Student: The target is a DUF192 domain-containing protein from Idiomarina.

Target sequence: MKKLMLLGVASAFSFSALAQQWSVPAPQDFDQGYVCLDGVDQPIQVEFADSVAQQARGLMQRTELGEYSGMLFRYPNQRPGGSGFWMYQTLIPLDIAYLAKDGSIVKTFTMMPCGSDDPRQCRSYAPGKPYHDVLELNAGFLAKHDIRIGDHVRVNPPLNDNEQCHNN

Starting minibinder: MTVEEKLELLELVKEKAEAKGTEVEFGEELIDGYYLDSEVEVVGNEVFIDAFAYDGEDLSLPLAEVLVIYNLETDVIFFRFVEFEN

Predicted structure:
């Protein structure tokens, strides 16, 4: 059984012979919650991408994302720093924050839509450091709020009486 | 290409989703001198596999990530490879 390996090898085979027939994974349902990000008083409403299918779908095909809205990808184990996210079938630019297990930001990017229907043309935005979870937001959110490496993301923490995050 | 041709495209998408009775399984497994750590999910007509291959003699050394989405109805295999530099 070897036919498929001939199709899968990047430099040794023509990727055009593997022309992707898959367009977008089916839509998924996501549980919802919020996160608090250091220095941001308003809680960020998130959809949780916890399963492989949810994570493969991500924010694909979304035409907008609320200002204080995002998606939190949660993995059962630490992921290698070479495992980068991509913007295949993603129609809006996004900020991404790669998180350590304790919720601290270890790397960020602003990512642009791939612009190609050929997934092999889509950039991998690898953090170069191990990570455990990933937060995606509207592009520009991190800069607007002066978010930096080391800032913390907390999942569903208690809010104050005004439904705002407790920032010290 | 290899990491044994990306583990012979995850054993030909586990023998074309076990001849369409589906199952699959993987998880953690040693294959041909590599350590495979994978997550598998079936949703509707799609089989999702996100797999990491490590050196079998050094499990701290990730070599590649393989994402596969196999459509049970159309028989289409979509895949993405990520090769690590370490």
């Amino acid at each position: 059984m070897k036919k498929l390996m001939l199709l899968g090898v990047a430099s040794a085979f023509s990727f055009s012979a593997l022309a992707q027939q898959w367009s977008v994974p089916a839509p998924q349902d996501f549980d919802q919650g919020y996160v608090c990000l250091d220095g941001v008083d308003q809680p960020i409403q998130v959809e949780f991408a916890d399963s492989v299918a949810q994570q493969a779908r991500g924010l694909m095909q979304r035409t907008e994302l609320g200002e204080y809205s995002g998606m939190l990808f949660r993995y059962p184990n630490q992921r290698p720093g070479g495992s980068g996210f991509w913007m295949y079938q993603t129609l809006i630019p996004l900020d991404i924050a790669y998180l350590a297990k304790d919720g601290s930001i270890v790397k960020t990017f602003t990512m642009m839509p791939c612009g190609s229907d050929d997934p092999r043309q889509c950039r991998s935005y690898a953090p170069g450091k191990p990570y455990h979870d990933v937060l995606e937001l509207n592009a520009g959110f991190l800069a607007k709020h002066d978010i930096r490496i080391g800032d913390h993301v907390r999942v569903n923490p208690p809010l104050n009486d005004n439904e705002q995050c407790h920032n010290n | 290409m290899t990491v044994e041709e990306k583990l012979e495209l995850l054993e030909l998408v586990k023998e074309k989703a076990e001849a369409k009775g589906t199952e699959v399984e993987f998880g953690e497994e040693l294959i041909d001198g590599y350590y495979l750590d994978s997550e598998v999910e079936v949703v509707g007509n799609e089989v999702f596999i996100d797999a990491f291959a490590y050196d079998g003699e050094d499990l701290s050394l990730p070599l590649a990530e393989v994402l596969v989405i196999y459509n049970l109805e159309t028989d289409v295999i979509f895949f993405r490879f990520v090769e690590f530099e370490n």

Every structure and outcome discussed here is computed, not measured.

What happens in the first round, with E5K and E41M?

Tutor: The pair is strongly disfavored by the calculation, and no reliable binding mode emerges. Binder Glu5 has no lasting contact, but Glu41, on the second strand, hydrogen-bonds to target Ser51 and the backbone of Val52 and Ala53. A carboxylate suits the exposed backbone amides at the start of a helix, and methionine cannot stand in for it, which probably explains the loss.

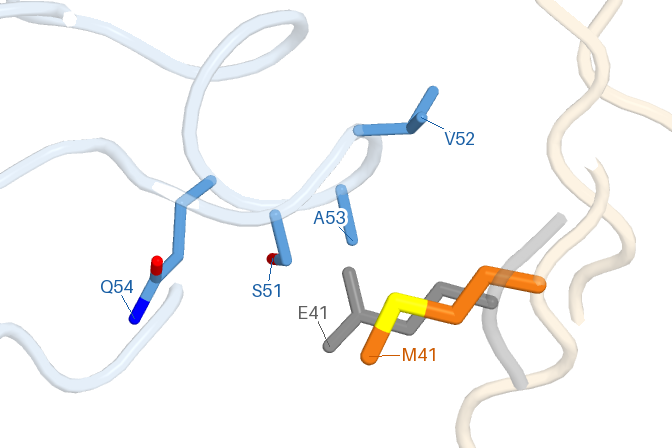
E41M beside target Ser51, Val52 and Ala53, with the old side chain gray, the new one orange and the target's residues blue. Throughout, dashed lines are the polar contacts of just the one model drawn; the text counts only contacts that most of the models share.

Student: What about V40T with V82E?

Tutor: These are predicted to be helpful, and the design becomes the reference. Binder position 40 makes no steady contact with either side chain. On the fifth strand, Val82 only grazes target Gly82, whereas Glu82 hydrogen-bonds to target Ser124 and the Gly84 backbone. Reaching those polar groups is a plausible benefit, though the mutations are not tested separately.

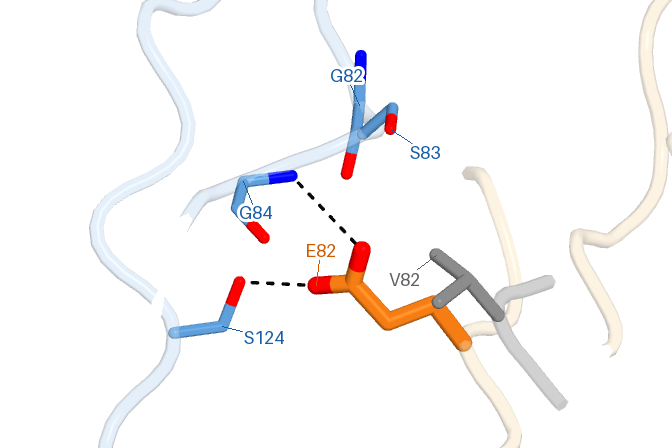
V82E with target Gly82, Ser83, Gly84 and Ser124.

Student: And E39G with E46P?

Tutor: The calculation strongly disfavors them and finds no convincing complex. Binder Glu39 only brushes target Val52 and Pro76, while Glu46, on the third strand, hydrogen-bonds to the backbone of target Ala26. Proline cannot supply that side-chain bond. Glycine and proline also tend to destabilize strands, so the binder's sheet may suffer too.

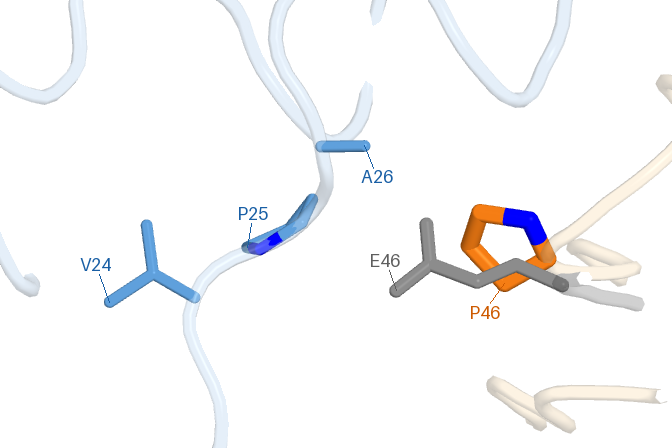
E46P overlaid on the reference pose, near target Val24, Pro25 and Ala26.

Student: How do E39V and R80Y fare?

Tutor: They are predicted to be very harmful. Binder Val39 rests against target Val52, and the binder shifts position. On its fifth strand, Arg80 lies against target Trp86 and hydrogen-bonds to the Gly84 backbone; Tyr80 keeps only the tryptophan contact. An aromatic ring may be a poor substitute for a side chain that can both cover tryptophan and reach the backbone.

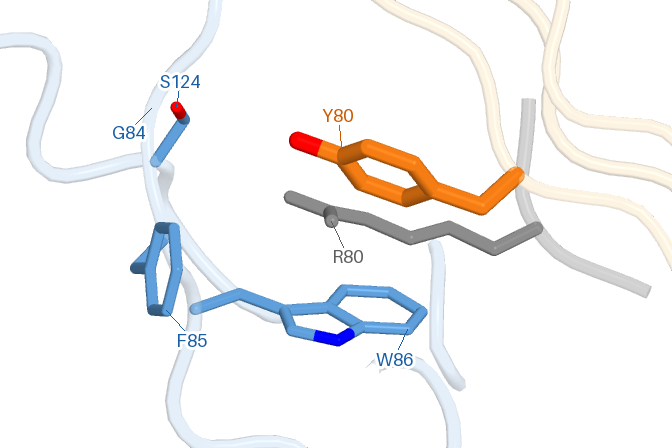
R80Y with target Gly84, Phe85, Trp86 and Ser124.

Student: Next, E46Q and F52L?

Tutor: This combination is favored by the calculation and becomes the reference. Binder Gln46 keeps the bond to the target's Ala26 backbone, nestles against that residue and also bonds to the Ser23 backbone. Unlike glutamate, an amide can donate as well as accept hydrogen bonds, which may suit this stretch. Also on the third strand, Leu52 retains only Pro80 from phenylalanine's contacts with target Arg79, Pro80 and Ser83. The pose moves, so credit is hard to assign.

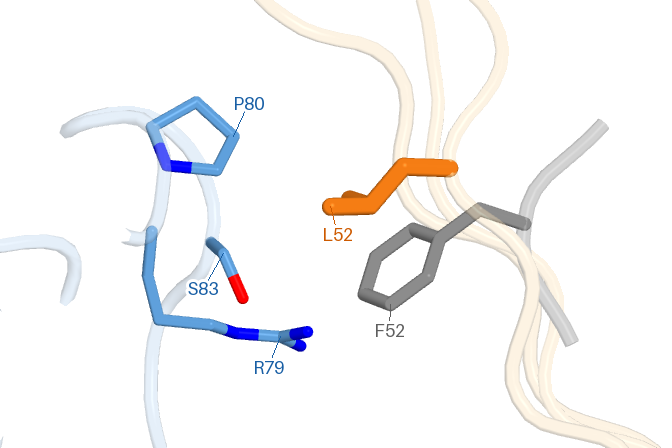
F52L beside target Arg79, Pro80 and Ser83.

Student: What do L12E, E39R and F79E do together?

Tutor: They are predicted to be helpful, so all are carried into a new reference. The binder shifts again. Its Arg39 keeps glutamate's contact with target Val52, reaches Pro76 and hydrogen-bonds to Gln55. That reach may outweigh sitting near the like-charged target Arg79. Binder position 12 stays out of contact, and Glu79 gives up phenylalanine's contact with target Gly8. Trading those hydrophobic side chains for charged ones could also contribute.

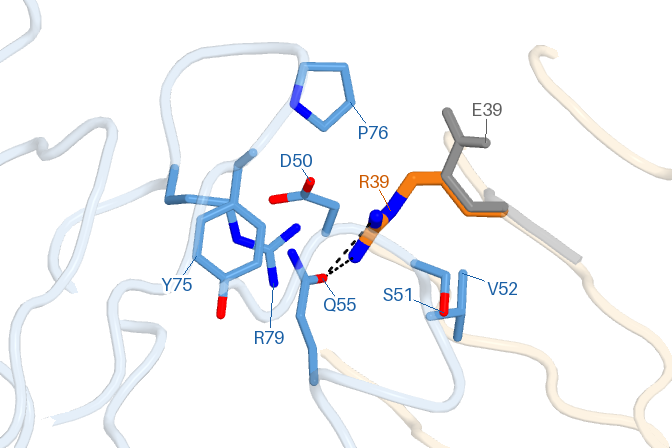
E39R among target Val52, Gln55, Pro76 and Arg79.

Student: What about F78N and E82S?

Tutor: The calculation disfavors them, and the reference stands. Binder Phe78, on the fifth strand, fits against target Val24, Trp86, Tyr88 and Pro119. Asn78 leaves that hydrophobic patch for target Trp22 and Ser23, hydrogen-bonding to the serine. Binder Ser82 loses glutamate's bonds and makes no steady contact. The new polar interactions apparently cannot repay those losses.

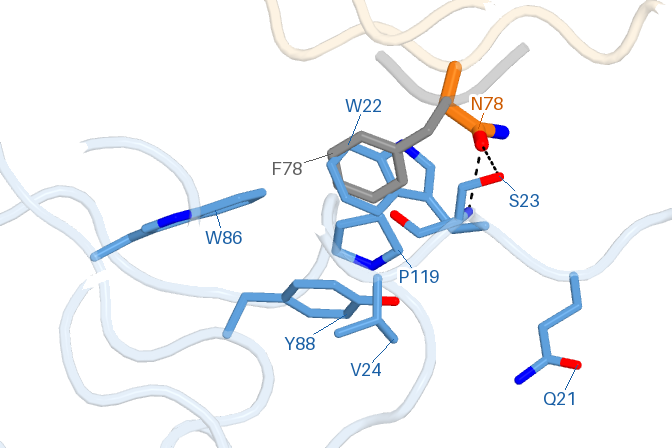
F78N with target Trp22, Ser23, Val24, Trp86, Tyr88 and Pro119.

Student: And L52I with E82L?

Tutor: These are predicted to be harmless, with no clear gain, so the reference is kept. Binder Ile52 touches target Pro80 as leucine does. Leu82 replaces glutamate's hydrogen bonds with close contact against target Ser83 and Ser124. This suggests those bonds are dispensable if the side chain still reaches the surface.

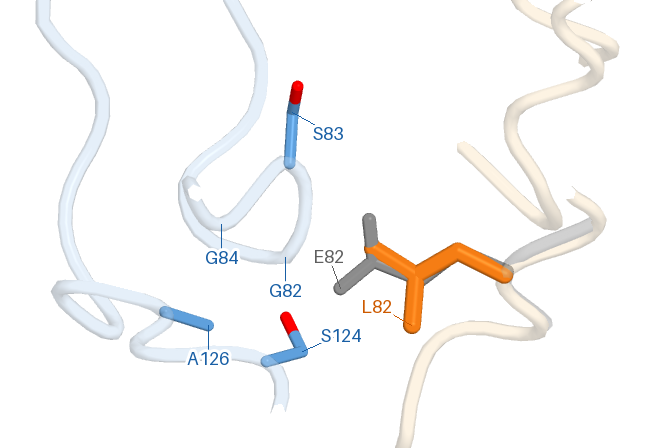
E82L near target Ser83, Gly84 and Ser124.

Student: How about L52Q, P62G and E65S?

Tutor: The calculation is about indifferent, and they are not carried forward. Binder Gly62, in a loop, largely loses proline's contact with target Pro80. Ser65, on the fourth strand, forfeits glutamate's salt bridge to target Arg79 and hydrogen bond to Ser83. However, Gln52 lies against target Arg79 and Pro80 and bonds to Ser83, while binder Glu28 and Asp37 gain bonds to target Asn77. Gains and losses may cancel.

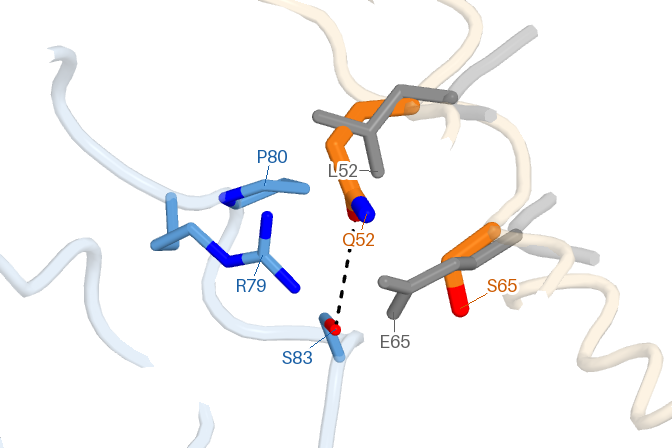
L52Q and E65S with target Arg79, Pro80 and Ser83.

Student: What comes of R39D and R80K?

Tutor: They are disfavored by the calculation. Binder Asp39 still touches target Val52 but loses Pro76 and the Gln55 bond. Lys80 preserves arginine's contacts with target Gly84 and Trp86. The visible loss is therefore at position 39, where removing the like charge near target Arg79 does not save the design, though lysine may have a cost of its own.

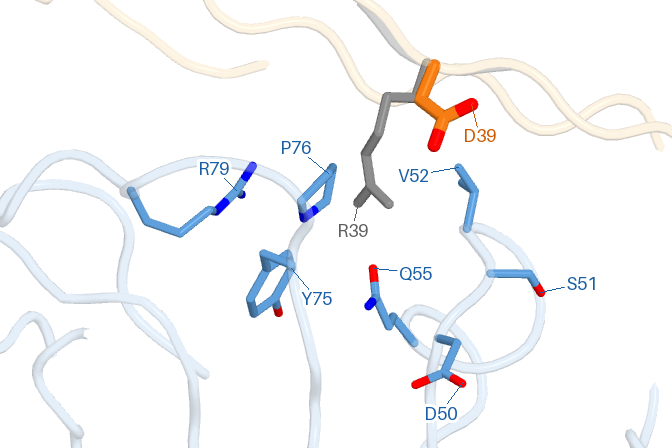
R39D among target Val52, Gln55, Pro76 and Arg79.

Student: And Q46V with T74Y?

Tutor: The pair is predicted to be harmful. Binder Val46 cannot reproduce glutamine's bonds to the target's Ser23 and Ala26 backbone, and it drops out of contact. In a binder loop, Tyr74 meets target Gln21 where threonine meets Gln20. Binder Phe48 also loses target Pro25, and Phe78 trades Val24 for Trp22, suggesting a looser hold on this segment.

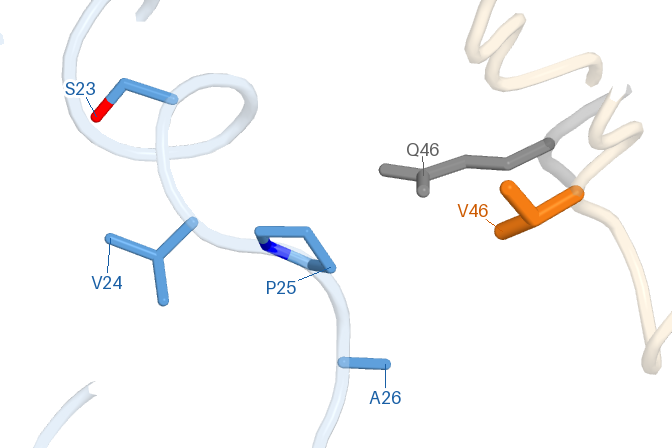
Q46V beside target Ser23, Val24, Pro25 and Ala26.

Student: What about R39M and E41F?

Tutor: The calculation disfavors these heavily, leaving no trustworthy pose. Neither side chain can replace the hydrogen bonds of binder Arg39 to target Gln55, or of Glu41 to target Ser51, Val52 and Ala53. The resemblance to the E41M round points toward Glu41, although both rounds include another mutation.

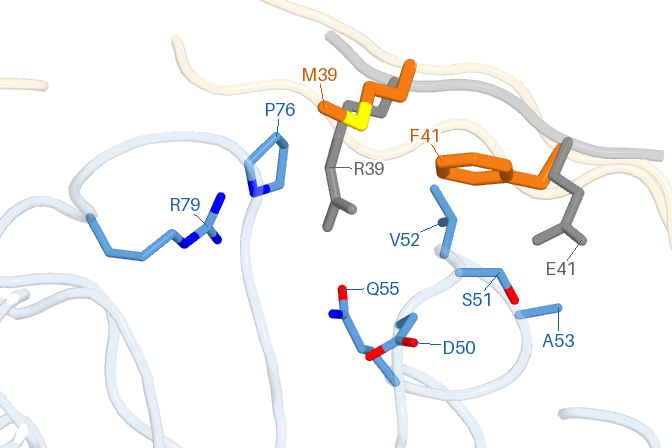
R39M and E41F overlaid on the reference pose, near target Ser51, Val52, Ala53 and Gln55.

Student: How do L52E and R80H turn out?

Tutor: They are predicted to be harmful. Binder Glu52 keeps the contact with target Pro80 and adds a salt bridge to Arg79. His80 still touches target Trp86 but loses arginine's bond to the Gly84 backbone, and binder Glu82 loses its bond there too. Histidine is probably too short to reach, and the new salt bridge does not appear to compensate.

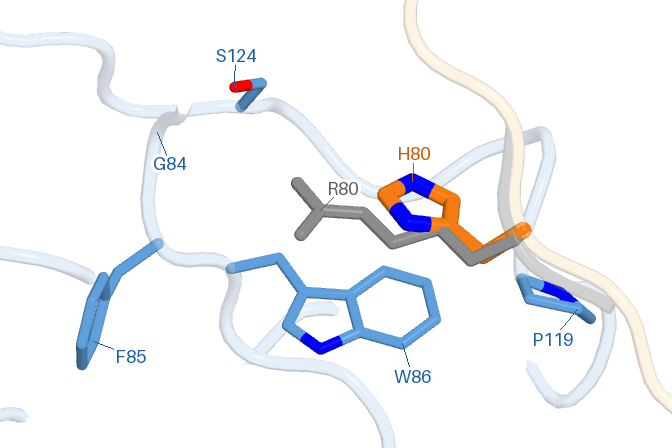
R80H with target Gly84, Trp86 and Ser124.

Student: And Q46R with F78L?

Tutor: This pair is disfavored by the calculation. Binder Arg46 only skims target Val24 and Ala26, without glutamine's backbone bonds, so being polar seems insufficient. Leu78 keeps target Tyr88 and Pro119 and picks up Trp22, but loses Val24 and Trp86. Leucine may cover this patch less well than a broad aromatic ring, though either mutation could be responsible.

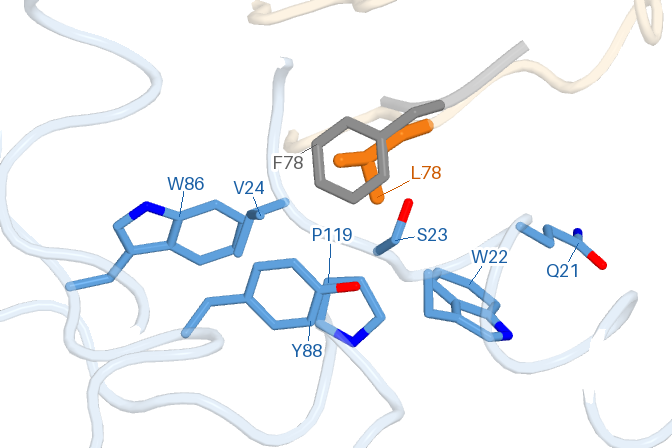
F78L with target Trp22, Val24, Trp86, Tyr88 and Pro119.

Student: What happens with T40F, E41I and L67Y?

Tutor: They are predicted to be severely harmful. Binder position 40 only grazes target Val52 before and after, and Tyr67, on the fourth strand, loses leucine's faint contact with target Ala56. Ile41 sits against target Val52 and Ala53 but makes none of glutamate's hydrogen bonds. Once more, nonpolar contact seems unable to replace a partner for the start of that helix.

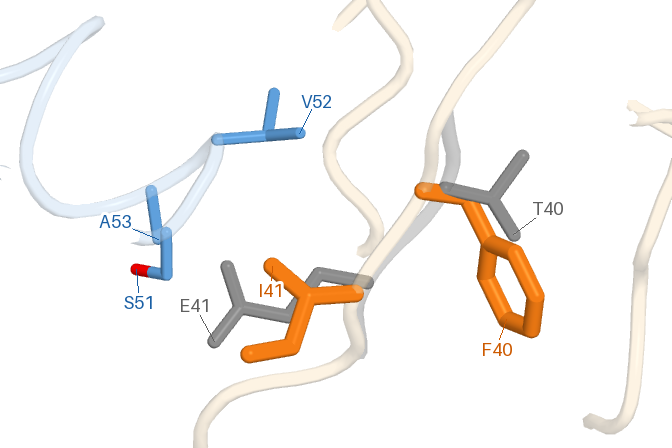
E41I and T40F beside target Ser51, Val52 and Ala53.

Student: And F48L, L67F and F78R?

Tutor: The calculation strongly disfavors the set. Binder Phe48, on the third strand, spans target Pro25, Val52, Ala53 and Ala56, while Leu48 merely brushes Val52 and Ala56. Phe67 makes firmer contact with target Ala56 than leucine does, but Arg78 abandons phenylalanine's hydrophobic patch for target Ser23. Weakening both aromatic anchors at once is the likely cause.

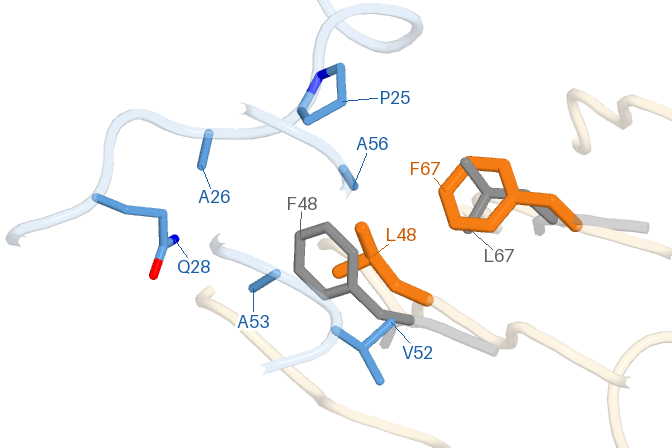
F48L and L67F with target Pro25, Val52, Ala53 and Ala56.

Student: Which design is best overall?

Tutor: The reference from round six, carrying L12E, E39R, V40T, E46Q, F52L, F79E and V82E. The calculation strongly favors it over the start and models its interface confidently.

Final sequence: MTVEEKLELLEEVKEKAEAKGTEVEFGEELIDGYYLDSRTEVVGNQVFIDALAYDGEDLSLPLAEVLVIYNLETDVIFERFEEFEN

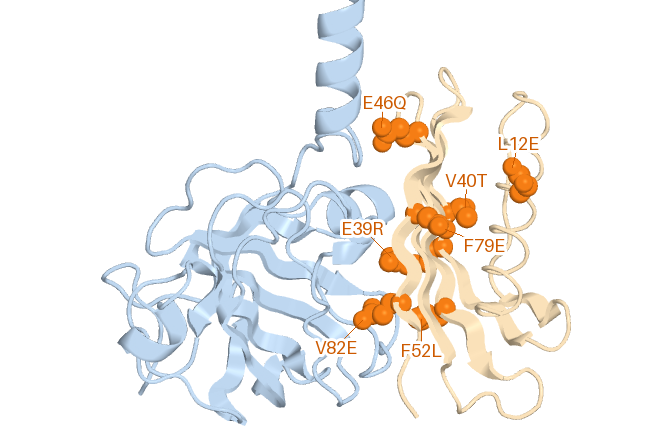
The whole final complex, with the target pale blue, the binder pale orange and the side chains that differ from the start as orange spheres.

Student: So what does this target want from a binder?

Tutor: The predictions favor a sheet that combines aromatic anchors with polar side chains reaching the target's backbone. Because the mutations come in groups, each position's role is an inference.

Binder Phe48 covers target Pro25 and the helix bearing Val52, Ala53 and Ala56, while Phe78 covers target Val24, Trp86, Tyr88 and Pro119. Binder Glu41 bonds to the start of that helix, and Gln46 to the target's Ser23 and Ala26 backbone. Long arginines suit binder position 39, reaching target Gln55, and position 80, reaching target Gly84 and Trp86.

There appears to be more freedom around target Arg79, Pro80 and Ser83. Binder Asp50 and Glu65 pair with that arginine, but Glu65 and Pro62 can be replaced when Gln52 comes with them. Position 52 also accepts leucine or isoleucine, and position 82 glutamate or leucine.

The predictions argue against hydrophobic replacements for Glu41, smaller or polar replacements for the phenylalanine anchors, rings in place of Arg80, and side chains at position 46 that give up its backbone bonds.